User: Which surface of this bacterial NADH-dependent enoyl-[acyl-carrier-protein] reductase does my 92-residue minibinder cover?

Target: MLEFKGKKALVTGSTRGIGLETARILAKGGADVCVNYFRSRKNADGAVEELKSYGSDAFAVRANVGNHEHIPPIFEQIKERWGKLDILVSNAALGLPTKAIEMTDKAWHLSMHTNAQALLVLVQKGEFLMPDGSKIVALSSLGSNRYIPGYAAIGVSKAAIETLTKYLAYELAERRINVNTVSGGFIDTDALKSFESYEHMLNEAIRRTPYGRAGKPEEVAEVVAFLCSDRASWVTGQVLVVDGGYSLA

Starting binder: GEDYTVKLRVDPDDDDVLTLIVFLVDDDGDVEASERFRFVDDGGSFLPVPTDEDYDEDDLEDLDDLDDDDVDEYEREVIEVMAEDFARRYAR

Here is the predicted structure of the unmutated complex.
Amino acid sequence: MLEFKGKKALVTGSTRGIGLETARILAKGGADVCVNYFRSRKNADGAVEELKSYGSDAFAVRANVGNHEHIPPIFEQIKERWGKLDILVSNAALGLPTKAIEMTDKAWHLSMHTNAQALLVLVQKGEFLMPDGSKIVALSSLGSNRYIPGYAAIGVSKAAIETLTKYLAYELAERRINVNTVSGGFIDTDALKSFESYEHMLNEAIRRTPYGRAGKPEEVAEVVAFLCSDRASWVTGQVLVVDGGYSLA
Amino acid sequence: GEDYTVKLRVDPDDDDVLTLIVFLVDDDGDVEASERFRFVDDGGSFLPVPTDEDYDEDDLEDLDDLDDDDVDEYEREVIEVMAEDFARRYAR
């Protein structure tokens, strides 16, 4: 039995990492999935091809969510192809490292505009396609409420996402549209492997995480997919932490 | 305090992949430091990568000189923030 049969999903930033794993889980569960990318057309084509092999009516849309003018055309394409959207996963995010005391006005603006306000604009521009009972999930991180070196711009933007989740959840509750956030811990991704200090960062995750390892993208994506399902119908306005116990100490 | 001019090299690989090398150039035109970044499409981030490649100083450009076909307005702002952060870290 396919848990997401007949569901139409958009996952932003879904050519790699947690976004791609979420798209995989949804497609394997019977959903039709819209993949989002901005520059990695080859990766987007590969993702669409893979999702189609699971039986999904998958396609890709090119949009930079940091440019809010790119957002309405996403939903025009979804409307044309499917006529509705049951699942929105807001995963795309900008990572600008900075200390809080050194943060420039521009770094603040870009981080808040891309990470936090894009969630709001995605919902504002896409909710007309979302029937009652639809699911919205955004991605956050532990840096929204605890110190991580160099993470100030990202962290404040993720805190804003978590707060927006509560307001959107309350306002959309009359339509039974759930809005939740998943906060991931230290997750071993291909992006981390490009760093010269990767082994040190991985060792730190092993040391700090009670489970003794970094998390896998699919371990976060499974929780995202659960929140996208009808099994989570009474869960709204919540921030679910998926971190192997990292944040407990 | 010592001032640096920020120069950059954009290597637009085929298939829309963007690689950026940011250079800090002194008043004499000498490269004092550089850092290489790769575009990460899951949010438009540029992440540092090893900088062991040779560069040709004749290929260096100011950010304002970049063609709109190479980067868009949003990407220019991101690159500017990253370059300013790099310069600040180096000056410490």
């Amino acid at each position: 039995m396919l848990e997401f049969k007949g569901k139409k999903a958009l996952v932003t930033g879904s050519t790699r990492g947690i976004g791609l794993e979420t798209a995989r889980i949804l497609a394997k569960g019977g959903a039709d999935v819209c993949v989002n990318y901005f520059r990695s057309r080859k990766n987007a084509d590969g993702a669409v091809e893979e999702l189609k092999s699971y039986g999904s009516d998958a396609f890709a849309v090119r949009a930079n969510v940091g440019n809010h003018e790119h957002i309405p055309p996403i939903f025009e394409q979804i409307k044309e192809r499917w006529g509705k959207l049951d699942i929105l996963v807001s995963n795309a995010a900008l990572g600008l490292p900075t200390k809080a005391i050194e943060m420039t006005d521009k770094a603040w603006h870009l981080s808040m505009h891309t990470n936090a306000q894009a969630l709001l604009v995605l919902v504002q521009k896409g909710e007309f396609l979302m029937p009652d009972g639809s699911k919205i999930v955004a991605l956050s991180s532990l840096g929204s409420n605890r110190y991580i070196p160099g993470y100030a711009a990202i962290g404040v933007s993720k805190a804003a996402i978590e707060t927006l989740t509560k307001y959107l959840a309350y306002e959309l509750a009359e339509r039974r549209i759930n809005v939740n956030t998943v906060s991931g811990g230290f997750i071993d991704t291909d992006a981390l492997k490009s760093f010269e200090s990767y082994e040190h960062m991985l060792n730190e995750a092993i040391r700090r995480t009670p489970y003794g390892r970094a998390g896998k993208p699919e371990e976060v994506a499974e929780v995202v997919a659960f929140l996208c399902s009808d099994r989570a119908s009474w869960v709204t306005g919540q921030v679910l932490v998926v971190d192997g116990g990292y944040s407990l100490a | 305090g010592e001032d640096y001019t920020v120069k950059l090299r954009v290597d637009p690989d085929d298939d829309d992949v963007l690689t950026l090398i940011v250079f800090l150039v002194d008043d004499d035109g000498d490269v004092e430091a550089s850092e290489r970044f790769r575009f990460v499409d899951d949010g438009g981030s540029f992440l540092p990568v090893p900088t062991d490649e040779d560069y040709d100083e004749d290929d260096l450009e100011d950010l304002d000189d970049l063609d709109d076909d190479d980067v868009d307005e949003y990407e220019r702002e991101v690159i500017e923030v990253m370059a300013e952060d790099f310069a600040r870290r180096y000056a410490r």

Reply: The binder's loops and strands meet a basic patch at target Arg16, Arg39 and Lys42 and reach toward target Phe195. Its helix lies across target Leu94, Leu96, Lys106 and Leu110. All structures and binding outcomes here are computed, not measured.

User: Imagine p.Gly44Val, p.Pro48Ile and p.Glu75Tyr in the binder. Gly44 grazes target Leu94, Pro48 rests on target Phe195, and Glu75 meets target Phe38 and Arg39. How would affinity compare?

Reply: Predicted affinity is lower, so the starting binder remains the parent sequence, the best so far. The pose shifts. Tyr75 packs on target Phe38 and Arg39 without the former salt bridge, while Val44 and Ile48 make only glancing contacts. No single mutation can be blamed.

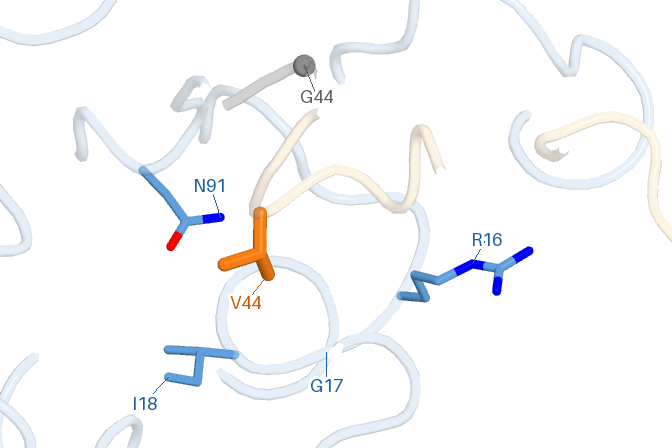
p.Gly44Val near target Arg16, Gly17, Ile18 and Asn91, with the old side chain gray, the new one orange and target residues blue. Dashes in these pictures mark polar contacts in a single prediction; the text follows the consensus of the predictions, so the two can differ.

User: Could p.Arg89Ala boost binding? This helix arginine has no lasting target contact.

Reply: No, predicted binding stays level, and the parent sequence stands. Ala89 makes no lasting contact either, so the side chain probably matters little here.

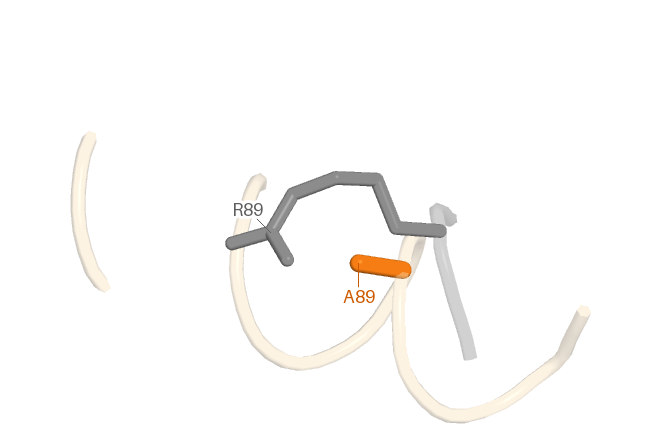
p.Arg89Ala, with no target residue close enough to draw.

User: Could p.Leu47Trp weaken the interaction? This strand leucine sits against target Ala191 and Phe195.

Reply: Unlikely; predicted binding stays similar, and Leu47 is kept. Trp47 retains those partners, hydrogen-bonds to the backbone of target Ala93 and reaches target Leu94, Gly95, Ile154 and Ser194. Binder Phe39 and Asp41 lose some packing, which may offset the gains.

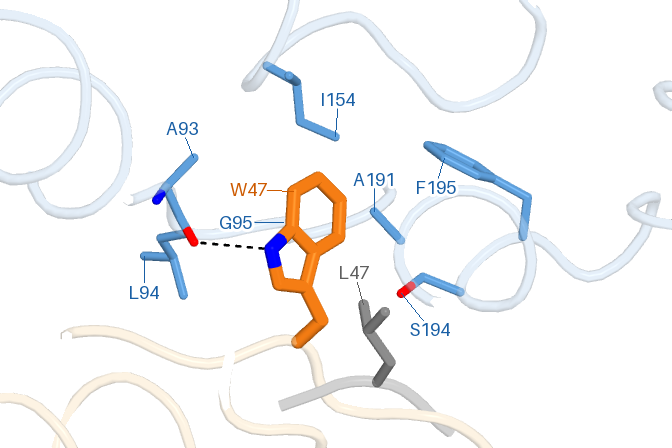
p.Leu47Trp among target Ala93, Leu94, Gly95, Ile154, Ala191, Ser194 and Phe195.

User: How would p.Glu77Trp compare? The helix glutamate lies against target Leu110.

Reply: Predicted affinity falls, so Glu77 stays. Trp77 gains no partner beyond target Leu110, and binder Tyr74 trades its hydrogen bond to target Thr114 for one to target His113. The bulky ring may disturb how the helix sits.

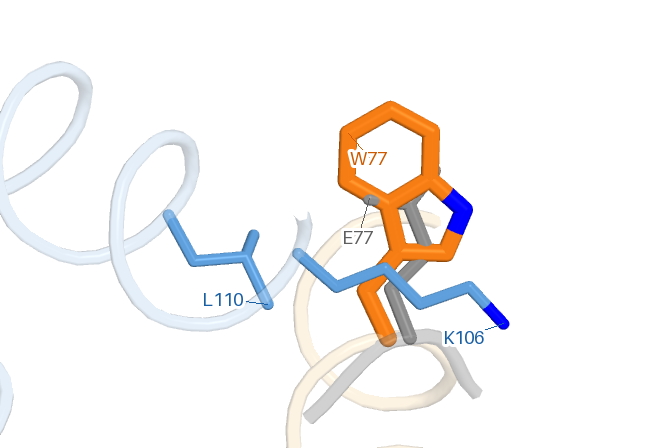
p.Glu77Trp beside target Lys106 and Leu110.

User: Could p.Glu77Trp with p.Glu80Trp boost binding? Besides Glu77's packing, the parent sequence has a salt bridge from Glu80 to target Lys106.

Reply: No, the pair is predicted to reduce binding and is dropped. Trp77 again meets target Leu110, binder Tyr74 again switches partners, and Trp80 finds no stable contact. Since Trp77 already fares worse alone, the cost of losing the salt bridge is uncertain.

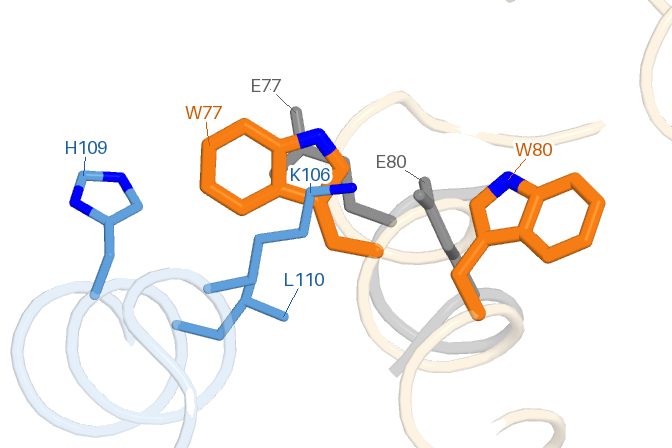
p.Glu77Trp and p.Glu80Trp near target Lys106, His109 and Leu110.

User: Could p.Asp15Glu, p.Asp85Leu and p.Arg88Val weaken the interaction? Loop residue Asp15 pairs with target Lys42. On the helix, Asp85 skims target Pro97, and Arg88 skims target Glu102 and Thr104.

Reply: Unlikely; they are predicted to strengthen it, and all three enter the parent sequence. In a shifted pose, Leu85 packs on target Thr98 and Ala107, Val88 meets target Glu102, and Glu15 only brushes target Arg39, Ser40 and Arg41. Leucine plausibly suits that uncharged patch better than aspartate, though its contribution is not isolated.

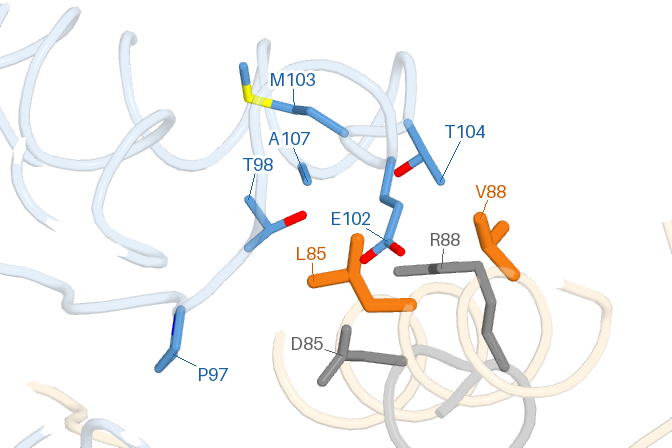
p.Asp85Leu and p.Arg88Val beside target Pro97, Thr98, Glu102, Met103, Thr104 and Ala107.

User: Picture p.Arg38Lys with p.Glu75Leu. Strand residue Arg38 has no regular partner, while helix residue Glu75 packs on target Phe38 and forms a salt bridge with target Arg39. How would affinity compare?

Reply: Predicted affinity is higher, and both carry forward. Leu75 lies against target Arg39, Lys38 grazes target Ser194, and binder Val40 and Leu85 gain target Phe195 and Leu96, respectively. The salt bridge seems dispensable, and the benefit may come from nonpolar packing elsewhere.

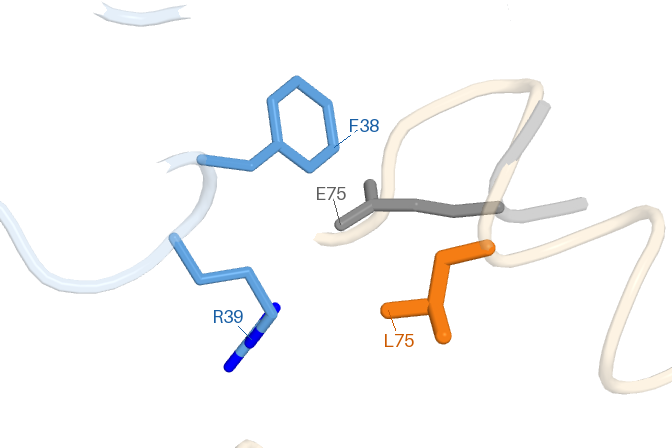
p.Glu75Leu beside target Phe38 and Arg39.

User: Could p.Asp42Glu with p.Val78Gln boost binding? Strand residue Asp42 touches target Ala191, and helix residue Val78 touches target Leu94 and Leu110.

Reply: No, predicted binding declines, and neither is kept. Glu42 hardly reaches target Ala191, Gln78 retains only target Leu94, and binder Gly43 and Phe46 lose backbone hydrogen bonds. A polar amide probably suits two leucines poorly, but the longer acid could also contribute.

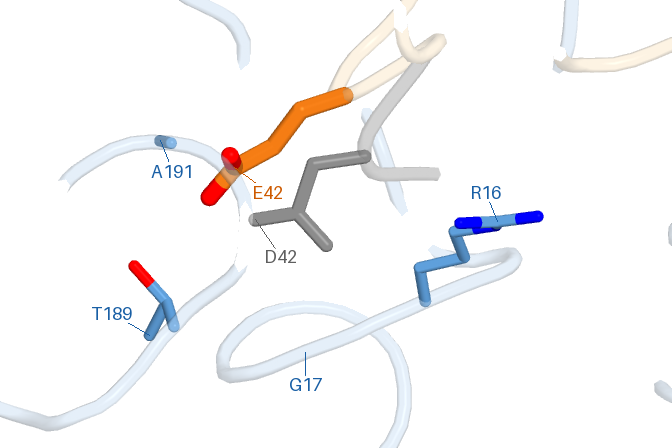
p.Asp42Glu near target Arg16, Gly17, Thr189 and Ala191.

User: Could p.Pro48Val weaken the interaction? This strand proline now lies along target Gly95, Leu96 and Pro97.

Reply: Unlikely; predicted binding strengthens, and Val48 joins the parent sequence. It still packs on target Leu96 and Pro97 and adds a backbone-to-backbone hydrogen bond with target Gly95. Valine favors strands and has the backbone NH that proline lacks, which may explain the gain. Isoleucine has one too, but its earlier variant carries other mutations and adopts a shifted pose.

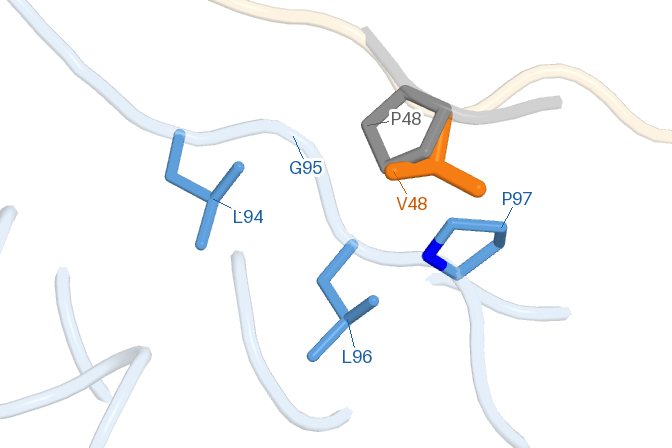
p.Pro48Val along target Leu94, Gly95, Leu96 and Pro97.

User: How would p.Gly44Gln with p.Val48Thr compare? Loop residue Gly44 lightly touches target Gly13, Thr15 and Ala92, while Val48 has the contacts just described.

Reply: Predicted affinity is lower, and the parent sequence stands. Gln44 forms a backbone hydrogen bond with target Ala93, but Thr48 disengages, and binder Gly43 and Ser45 lose hydrogen bonds. The loop may need glycine's flexibility, or threonine may be too polar for its site.

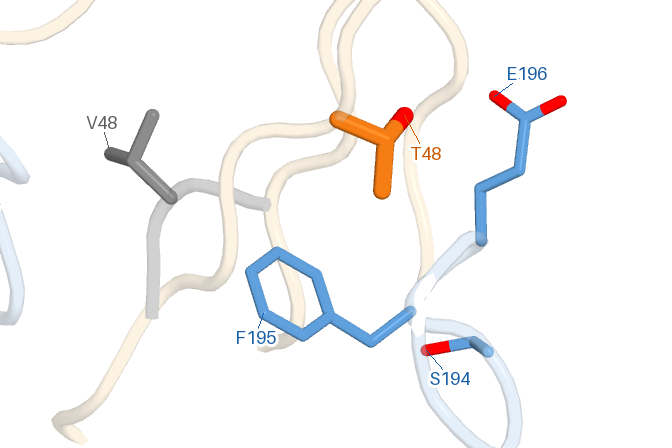
p.Val48Thr near target Ser194, Phe195 and Glu196.

User: Could p.Asp42Glu, p.Leu75Glu and p.Leu85Tyr boost binding? Asp42 engages target Arg16 and Ala191, Leu75 just grazes target Arg39, and Leu85 nestles against target Leu96, Thr98 and Ala107.

Reply: No, predicted binding drops sharply, and all are discarded. Glu42 exchanges the Arg16 salt bridge for a hydrogen bond to target Thr189, while Glu75 regains its bridge to target Arg39. Tyr85 leaves target Leu96 and Ala107 and hydrogen-bonds to target Lys99 and Glu102. Binder Glu80 also loses its salt bridge. Tyrosine may be too large for leucine's niche, although the three effects cannot be separated.

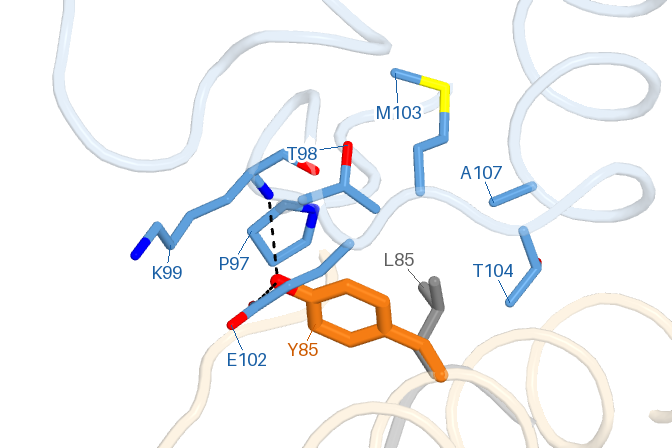
p.Leu85Tyr near target Pro97, Thr98, Lys99, Glu102, Met103, Thr104 and Ala107.

User: Could p.Asp16Asn weaken the interaction? This loop aspartate forms a salt bridge with target Arg16 and hydrogen bonds with target Ser40 and Asn43.

Reply: Unlikely; predicted binding is about the same, and Asp16 stays. Asn16 packs on target Arg16 and keeps the bond to target Asn43. A similarly shaped polar group appears sufficient without the charge.

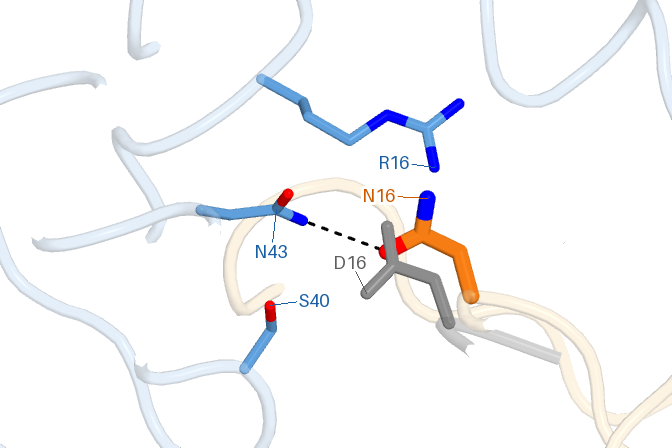
p.Asp16Asn beside target Arg16, Ser40 and Asn43.

User: Imagine p.Leu47Asn with p.Val81Trp. Leu47 now only brushes target Gly95, Ala191 and Phe195, while helix residue Val81 sits against target Lys106, Ala107 and Leu110. How would affinity compare?

Reply: Predicted affinity is far lower, so neither is adopted. Asn47 touches target Phe195. Trp81 gains target Leu96 and Pro97 but leaves target Leu110, and binder Leu85 loses its packing. The ring probably crowds out that neighbor, though a polar residue at binder position 47 may also cost something.

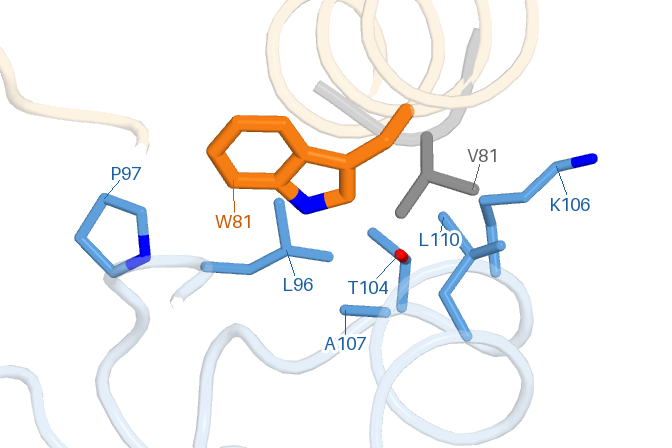
p.Val81Trp among target Leu96, Pro97, Thr104, Lys106, Ala107 and Leu110.

User: Could p.Glu15Leu, p.Asp16Met and p.Val88Ile boost binding? Glu15 now pairs with target Lys42, Asp16 bonds to target Arg16, Ser40 and Asn43, and Val88 touches target Glu102.

Reply: No, predicted binding weakens, and the parent sequence is unchanged. Leu15 has no lasting contact, Met16 merely packs on target Arg16 and Asn43, and Ile88 keeps valine's partner. The loop's lost polar bonds are the likeliest cause, though this is not isolated.

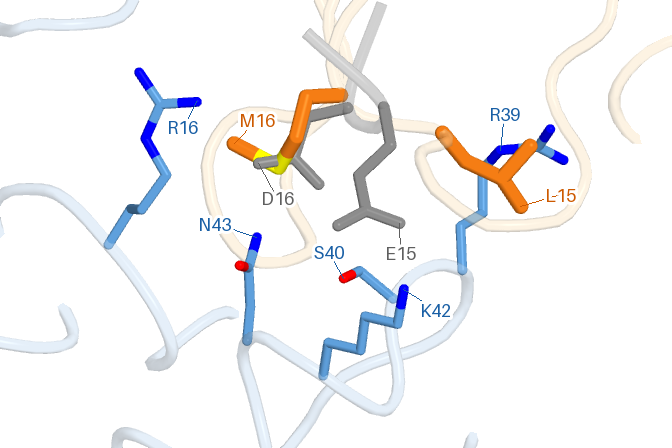
p.Glu15Leu and p.Asp16Met near target Arg16, Arg39, Ser40, Lys42 and Asn43.

User: Could p.Arg89Ala weaken the interaction in the current parent sequence, where Arg89 rests on target Glu102?

Reply: Unlikely; predicted binding stays similar, and Arg89 is retained. Ala89 scarcely reaches target Glu102, suggesting that this peripheral contact adds little.

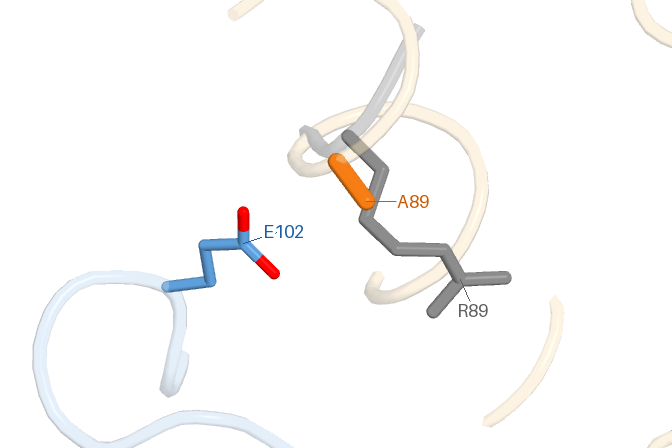
p.Arg89Ala beside target Glu102.

User: How would p.Asp16Thr, p.Gly44Tyr and p.Pro50Val compare? Asp16 bonds to target Arg16, Ser40 and Asn43, Gly44 skims target Gly13, Thr15 and Ala92, and strand residue Pro50 skims target Pro97.

Reply: Predicted affinity is lower, and none carries forward. Thr16 keeps only a hydrogen bond to target Arg16, and Val50 makes no stable contact. Tyr44 packs on target Gly13, Asn91 and Ala92, but binder Gly43 and Ser45 lose hydrogen bonds, as with Gln44. A side chain may distort this loop, although Gly44 is never replaced alone.

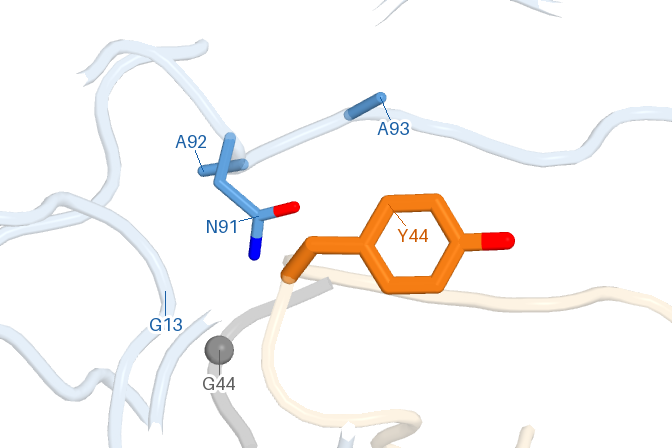
p.Gly44Tyr beside target Gly13, Asn91, Ala92 and Ala93.

User: Could p.Glu15Lys, p.Arg89Tyr and p.Arg92Tyr boost binding? Glu15 pairs with target Lys42, both arginines touch target Glu102, and Arg92, at the binder's end, also meets target Ile101.

Reply: No, they are predicted to reduce binding and are dropped. Lys15 only grazes target Lys42, and both tyrosines pack on target Glu102, with the Ile101 contact gone. Facing one lysine with another is a plausible penalty, as is removing positive charge near the glutamate.

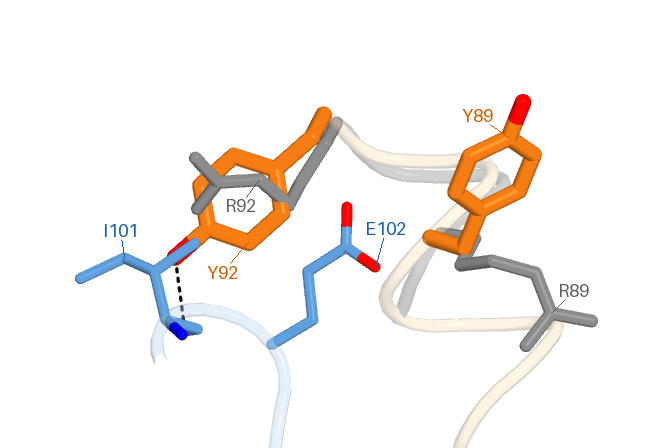
p.Arg89Tyr and p.Arg92Tyr beside target Ile101 and Glu102.

User: Which design is best overall?

Reply: The one carrying p.Asp15Glu, p.Arg38Lys, p.Pro48Val, p.Glu75Leu, p.Asp85Leu and p.Arg88Val. It is predicted to bind far better than the starting binder, with a confidently modelled interface.

Final binder: GEDYTVKLRVDPDDEDVLTLIVFLVDDDGDVEASERFKFVDDGGSFLVVPTDEDYDEDDLEDLDDLDDDDVDEYLREVIEVMAELFAVRYAR

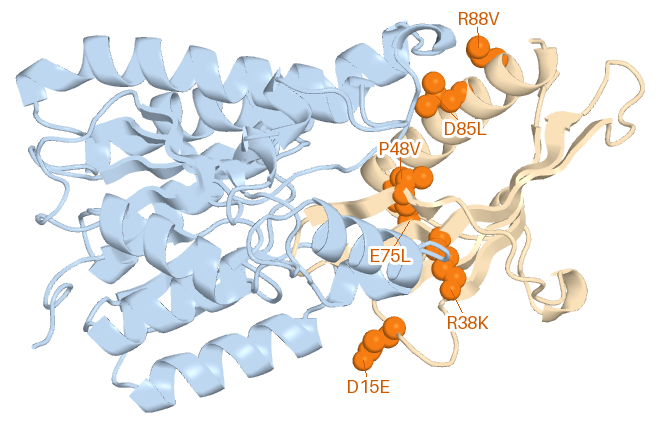
The whole final complex, with the target pale blue, the binder pale orange and side chains that differ from the start as orange spheres.

User: What does this target want from a binder?

Reply: The predictions favor backbone pairing from binder Gly43, Ser45, Phe46 and Val48 to the target loops around Ser14 and Ala93 to Gly95, with glycine kept at binder position 44. Valine at 48 is the only gain traced to a single mutation.

On the binder's helix, they favor modest aliphatic side chains, Val78, Val81 and Leu85, over target Leu94, Leu96, Ala107 and Leu110. Around these, binder Tyr74 bonds to target Thr114 and binder Glu80 pairs with target Lys106. Facing target Arg16 and Lys42, they favor acids at binder positions 15 and 42, and aspartate or asparagine at 16. Binder position 89 tolerates alanine.

They disfavor tryptophan at binder position 77. With less certainty, because the mutations come in groups, they also disfavor aromatics at 81 or 85, polar residues at 48 or 78, glutamate at 42, and nonpolar or positive residues in the acidic loop at 15 and 16.